# Side-chain swaps in a nanobody against ethanolamine-phosphate cytidylyltransferase

The starting design is a nanobody that sits on ethanolamine-phosphate cytidylyltransferase mainly through its CDR1 and CDR3 loops. All structures and binding effects here are computed, not measured.

Target sequence: MKTGITFSPFNHLHAGYVKMLEEAKKQCDYLIVGLQTNPHTDQNYKGLASQSLVERYIQLKACKYVDEIVPYITEQDLEDIMRSYQIDVRIIGEEYKGKDFTAKGYCLEKGIDIYYNKTKYTTKN

Starting nanobody: QLQLVESGGGLVQAGGSMRLSCAASAYVFNLYVGWHRQAPGKQRELVAKIQGTSTDYADSVKGRFTISRDNTKNTVYLQMNSLKVEDTAVYYCAAGVFSFIWEYWGQGTQVTVSS

In silico complex, binder last:
């Protein structure tokens, strides 16, 4: 069984997010979603109201591509999650290709595949 | 899938003490982890819960039970002191994103308090 993981606030789970999760699920048999519980660190929002954690959880739970949801607050939490699960593939947006990101070094050290998710999502409302 | 395994149950005399352990297969610091119990013929009830460093207890066990954690072992404990016969139940470890929705459950461990 191949386990994949992806991390995001998943604010307003619209069709773009669902397509990104579909692409992520194609990389694994079991997809874990790290749900950021403190969205104030999301640099992509320009005054857009954040959904509550309950709303975001319910939306993700209803998505057929999501097998498990794990909450995290800090980048240290993200690293601890990566170490505590047996992860085979880390899924992250392709905008991070050639850039540093949390736990990239850990993935390289342990031979965890990094998949750069090609499906794009815009937060324009 | 996150797995929870309870241990430490058994038979104890009233007034005695017992420590239950809940070993998690992954990092659970940001999840609610709760100890629940079910006596024969009764509904399952939440006894104690922990999330991060925050703890909470049912009135029936306050002052007698203590929930704690060891994050390096992904283990949550329930220290039960001054045990009473009415504490006899199957004790379950559960985890969830919220304190009112418990997604993951252990198999349970029997605690029997004899007079």
């Amino acid at each position: 069984m191949k386990t994949g993981i992806t991390f995001s606030p998943f604010n307003h789970l619209h069709a773009g997010y669902v397509k990104m999760l579909e692409e992520a699920k194609k990389q694994c048999d079991y997809l874990i979603v790290g749900l950021q519980t403190n969205p104030h660190t999301d640099q992509n929002y320009k005054g857009l109201a954040s959904q509550s954690l309950v709303e975001r959880y319910i939306q993700l739970k209803a998505c057929k591509y999501v097998d498990e949801i794990v909450p995290y607050i800090t980048e240290q939490d993200l690293e601890d999650i990566m170490r505590s699960y047996q992860i085979d593939v880390r899924i992250i947006g392709e905008e991070y290709k050639g850039k540093d990101f949390t736990a990239k070094g850990y993935c390289l050290e342990k031979g965890i595949d990094i998949y750069y998710n090609k499906t794009k999502y815009t937060t324009k409302n | 899938q996150l797995q929870l395994v309870e241990s430490g149950g058994g038979l104890v005399q009233a007034g005695g003490s017992m420590r239950l352990s809940c070993a998690a297969s992954a990092y659970v610091f940001n999840l609610y982890v709760g100890w629940h119990r079910q006596a024969p013929g009764k509904q399952r009830e939440l006894v104690a819960k922990i999330q991060g460093t925050s703890t909470d207890y049912a009135d029936s066990v306050k002052g007698r039970f203590t929930i704690s954690r060891d994050n390096t072992k992904n283990t949550v404990y329930l220290q039960m002191n001054s045990l009473k016969v009415e504490d006899t139940a199957v004790y379950y470890c559960a985890a969830g994103v919220f304190s009112f929705i418990w997604e993951y459950w252990g198999q349970g461990t029997q605690v029997t308090v004899s007079s």

Numbering runs sequentially along each chain, without an antibody scheme. In CDR1, Ala26 and Tyr27 meet the target's Asp77 to Tyr85 stretch, while Asn30 and Leu31 rest on target Pro71. In CDR3, Val97, Phe98 and Glu103 face the target helix bearing Leu53, Val54, Tyr57 and Lys61. Each variant is made from the baseline, the best design so far, and compared with it.

## Tyr27Phe

Problem: What happens when Tyr27 in CDR1 loses its hydroxyl?

Solution: Predicted binding is about the same, so the baseline stays. The hydrogen bond to target Asp77 disappears, while packing on target Asp80 and Ile81 and the backbone hydrogen bond to Ser84 persist. The hydroxyl appears dispensable.

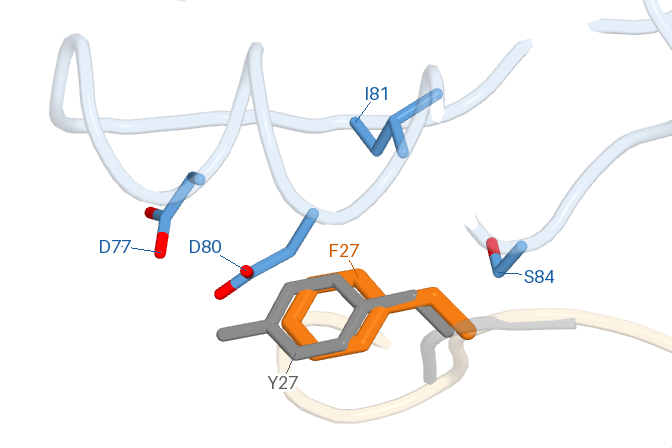
Tyr27Phe, with the old side chain gray, the new one orange, and target Asp77, Asp80, Ile81 and Ser84 blue. Throughout, dashed lines are the polar contacts of just the one model drawn; the text counts only contacts that most of the models share.

## Glu103Asp

Problem: How does a shorter acid fare in CDR3?

Solution: The variant is predicted to bind more weakly. Glu103 hydrogen-bonds to target Tyr57 and forms a salt bridge with Lys61. Aspartate may hold its charge in a less suitable spot, but its placement is uncertain.

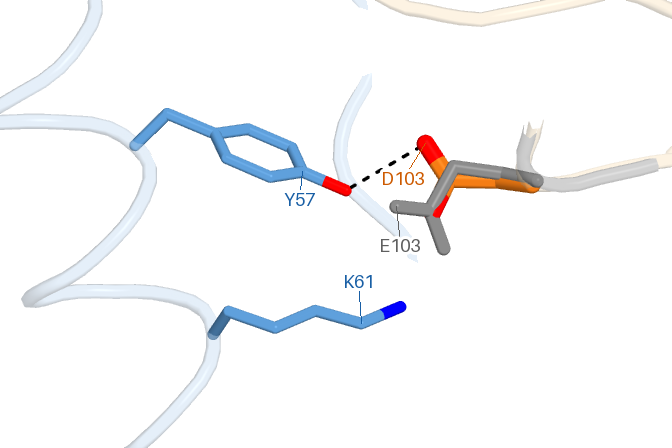
Glu103Asp beside target Tyr57 and Lys61.

## Phe98Thr

Problem: What follows when threonine replaces this CDR3 ring?

Solution: Predicted binding is far weaker. Phe98 covers target Leu53, Val54 and Tyr57. No reliable pose emerges for the variant, but a small polar residue probably suits that hydrophobic patch poorly.

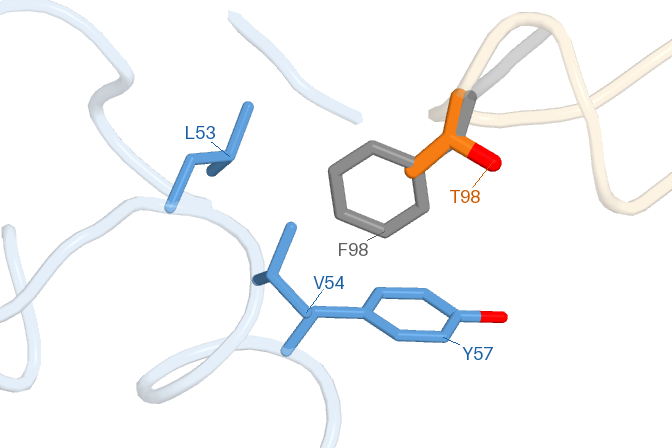
Phe98Thr laid onto the baseline pose, with target Leu53, Val54 and Tyr57.

## Tyr27Asn + Asn30Phe + Glu103Asp

Problem: How do two CDR1 swaps combine with the shorter acid?

Solution: This variant is predicted to bind far more weakly, and its position is unresolved. In the baseline, Tyr27 and Asn30 both hydrogen-bond to target Asp77. Disturbing them may add to the cost of Glu103Asp, though neither CDR1 swap is isolated.

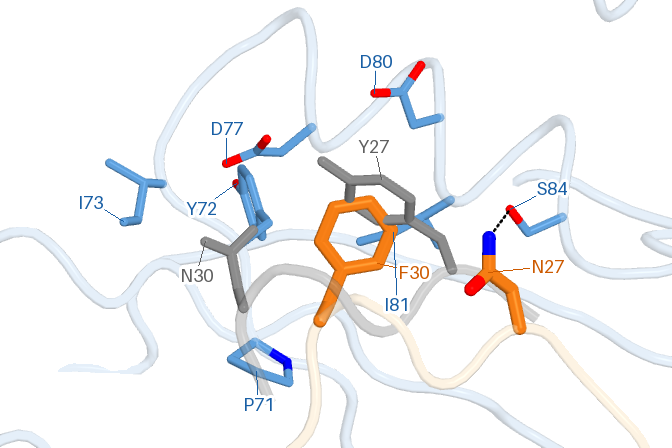
Tyr27Asn + Asn30Phe near target Pro71, Ile73, Asp77 and Ile81.

## Phe98Tyr

Problem: What does adding a hydroxyl to Phe98 do?

Solution: Much weaker binding is predicted, with no dependable pose. The patch formed by target Leu53, Val54 and Tyr57 may lack room or a partner for the polar tip.

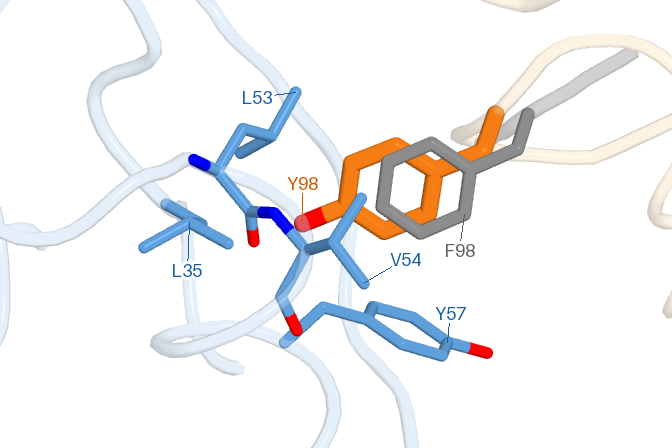
Phe98Tyr superimposed on the baseline pose, with target Leu35, Leu53, Val54 and Tyr57.

## Ala26Glu

Problem: How does a long, charged side chain fare at this CDR1 position?

Solution: The nanobody is predicted to bind far more weakly. Ala26 lies against target Ser84 and Tyr85. Glutamate plausibly crowds them or buries its charge, although the variant cannot be placed with confidence.

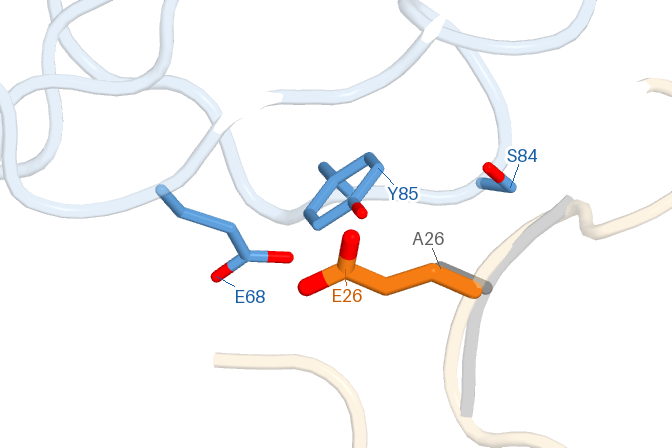
Ala26Glu laid onto the baseline pose, with target Glu68, Ser84 and Tyr85.

## Phe98Trp + Glu103Ile + Tyr104Ala

Problem: What comes of enlarging one CDR3 ring, removing another and replacing the acid?

Solution: Predicted binding falls sharply, and the new contacts are uncertain. Tryptophan may crowd the target helix, isoleucine cannot pair with target Lys61, and alanine removes a ring that grazes target Glu68 and Ile69. Their effects cannot be separated.

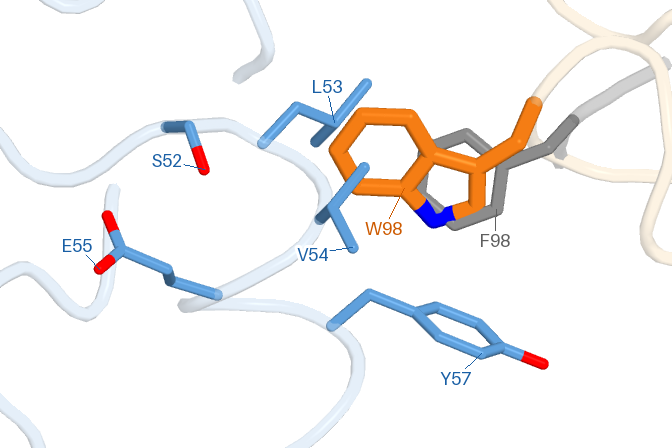
Phe98Trp overlaid on the baseline pose, near target Leu53, Val54 and Tyr57.

## Phe98Leu

Problem: How does a branched aliphatic side chain compare with Phe98?

Solution: Leucine is predicted to bind more tightly, and this variant becomes the baseline. Leu98 still covers target Leu53, Val54 and Tyr57, while binder Val97 gains contacts with target Ile69 and Pro71. A smaller, still hydrophobic residue may let the loop settle closer.

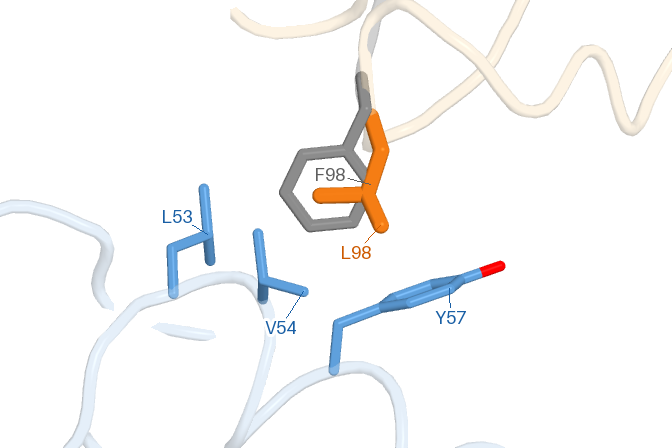
Phe98Leu against target Leu53, Val54 and Tyr57.

## Glu103Tyr

Problem: With Leu98 in place, what does an aromatic residue do at binder position 103?

Solution: The variant is predicted to bind much more weakly. Glutamate lies against target Tyr57 and pairs with Lys61. Tyrosine yields no trustworthy pose and may be too bulky here.

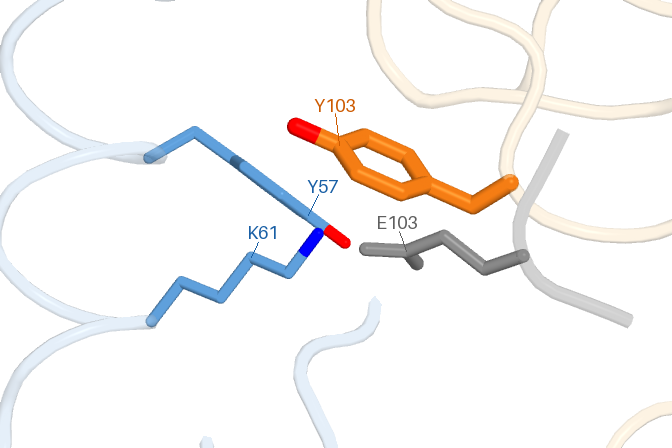
Glu103Tyr beside target Tyr57 and Lys61.

## Tyr27Val + Leu31His + Tyr104Phe

Problem: What happens when CDR1 loses one ring and gains another, while CDR3 sheds a hydroxyl?

Solution: The combination is predicted to bind far more tightly, and all three swaps enter the baseline. Val27 loses target Asp77 but rests on Asp80, Ile81 and Ser84. His31 reaches target Val70 as well as Pro71, and Phe104 settles against target Glu68. This variant alone cannot assign the credit.

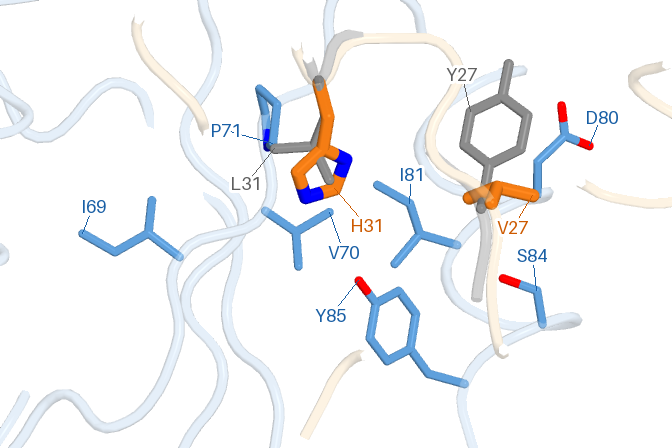
Tyr27Val + Leu31His near target Val70, Pro71, Asp80, Ile81 and Ser84.

## His31Leu

Problem: What if only binder position 31 reverts?

Solution: Predicted binding is far weaker, so His31 stays. Leucine keeps target Pro71 but loses Val70. Elsewhere, binder Phe100 leaves target Val54, and binder Phe29 meets target Asp77 and Asp80. Histidine therefore seems to help seat both loops.

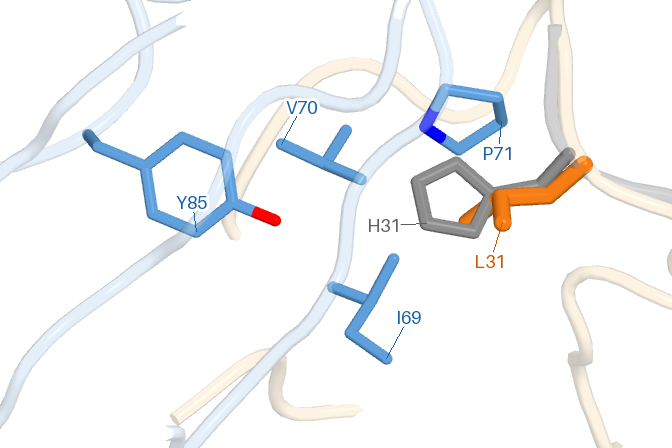
His31Leu with target Ile69, Val70, Pro71 and Tyr85.

## Ala26Gly

Problem: What is the effect of removing the methyl group of Ala26?

Solution: Without it, the nanobody is predicted to bind far more weakly. Glycine hardly reaches target Ser84 and Tyr85. Lost packing and a more flexible loop could both contribute.

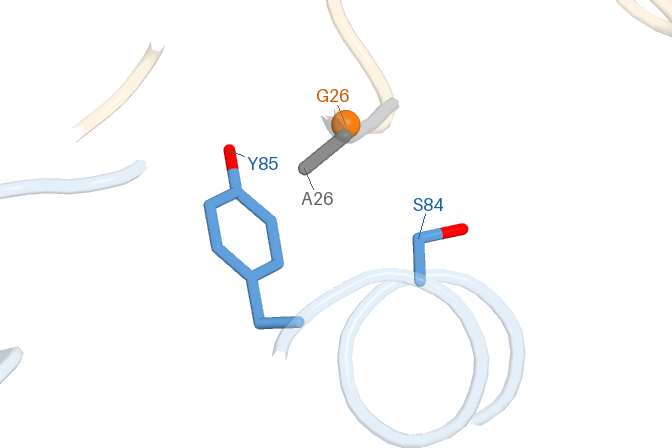
Ala26Gly beside target Ser84 and Tyr85.

## His31Phe

Problem: How does a nonpolar ring compare with His31?

Solution: The two are predicted to bind about equally, and histidine remains. Phenylalanine covers the same target residues, Val70 and Pro71, suggesting that a flat ring matters more than histidine's nitrogens.

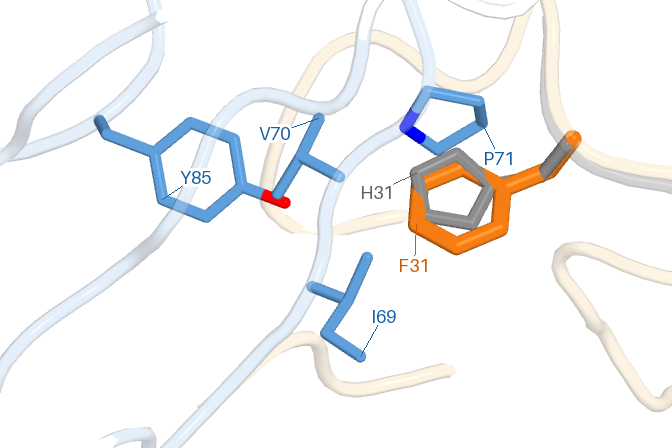
His31Phe with target Ile69, Val70, Pro71 and Tyr85.

## Val27Tyr

Problem: What if tyrosine returns to binder position 27?

Solution: This variant is predicted to bind more tightly and becomes the baseline. Tyrosine regains packing and a hydrogen bond with target Asp77 while keeping Asp80 and Ile81. Since Tyr27Phe is about neutral, the ring probably supplies the gain. The earlier triple swap apparently benefits despite its valine.

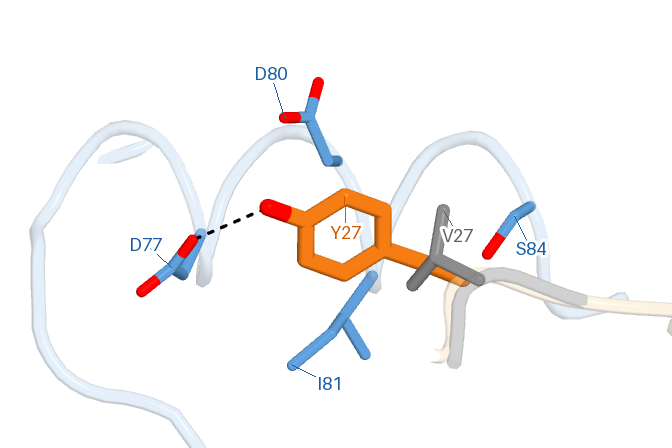
Val27Tyr against target Asp77, Asp80, Ile81 and Ser84.

## Tyr27Lys

Problem: How does a positive charge fare beside target Asp77 and Asp80?

Solution: Far weaker binding is predicted. Lysine touches target Asp80 and keeps the backbone bond to Ser84, but loses Asp77 and Ile81 and forms no salt bridge. Nearby acids seem not to compensate for the missing ring.

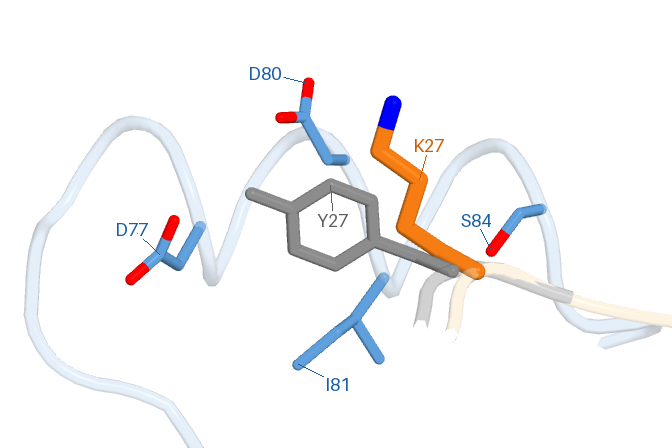
Tyr27Lys against target Asp77, Asp80, Ile81 and Ser84.

## Ala26Ser

Problem: What does adding a hydroxyl to Ala26 do?

Solution: The serine variant is predicted to bind more weakly. It keeps contact with target Ser84 and Tyr85 and adds a hydrogen bond to the Ser84 backbone, so the contacts do not explain the loss. Stripping water from the hydroxyl may cost more than the bond returns.

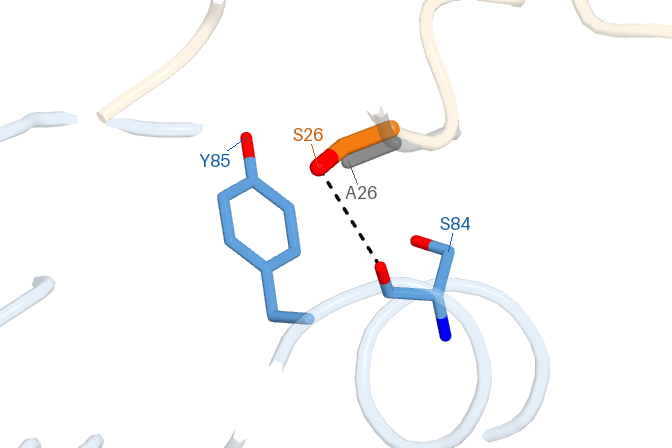
Ala26Ser beside target Ser84 and Tyr85.

## Glu103Thr

Problem: How does a small, neutral residue compare with Glu103?

Solution: Predicted binding is essentially unchanged, and the baseline keeps glutamate. Threonine only grazes target Tyr57 and Lys61, giving up both the hydrogen bond and the salt bridge. Those bonds appear optional in this baseline, so their loss alone is unlikely to explain the aspartate and tyrosine results.

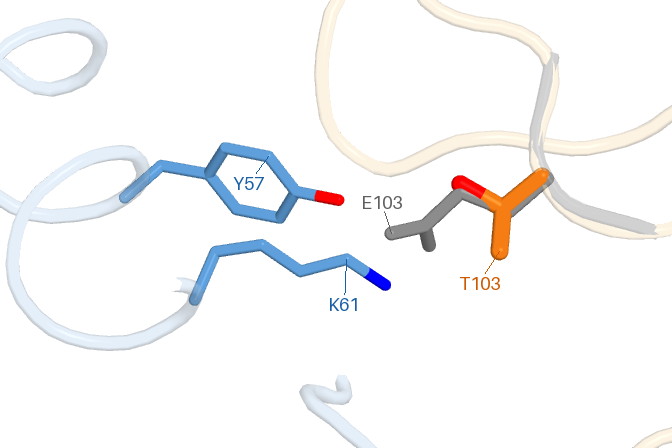
Glu103Thr beside target Tyr57 and Lys61.

## Leu31His + Phe98Leu + Tyr104Phe

The best design carries these three swaps and is predicted to bind far more tightly than the start, with a confidently modelled interface.

Final nanobody: QLQLVESGGGLVQAGGSMRLSCAASAYVFNHYVGWHRQAPGKQRELVAKIQGTSTDYADSVKGRFTISRDNTKNTVYLQMNSLKVEDTAVYYCAAGVLSFIWEFWGQGTQVTVSS

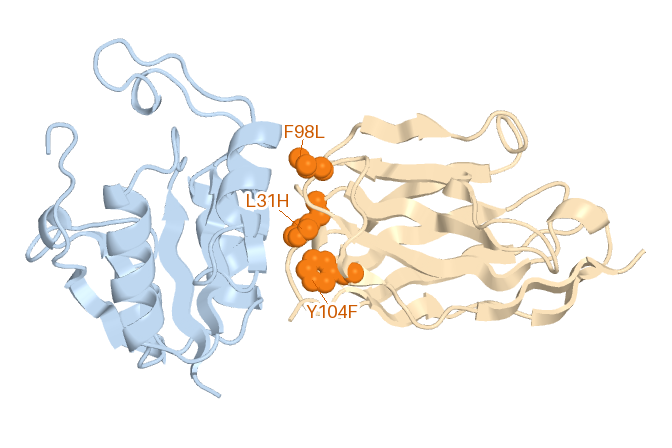
The final complex, with the target pale blue, the binder pale orange, and the Leu31His + Phe98Leu + Tyr104Phe side chains as orange spheres.

## What this target wants from a binder

The predictions favor well-fitted packing over added polar bonds. In CDR1, they favor alanine at 26 against target Ser84 and Tyr85, tyrosine or phenylalanine at 27 over target Asp80 and Ile81, and histidine or phenylalanine at 31 on target Val70 and Pro71.

In CDR3, they favor leucine at 98 on target Leu53, Val54 and Tyr57, and accept glutamate or threonine at 103. Binder Asn30 and Phe104 also touch the target, but neither is tested alone.

The binder residues that the predictions advise avoiding are glycine, serine or glutamate at 26, valine or lysine at 27, leucine at 31, threonine or tyrosine at 98, and aspartate or tyrosine at 103.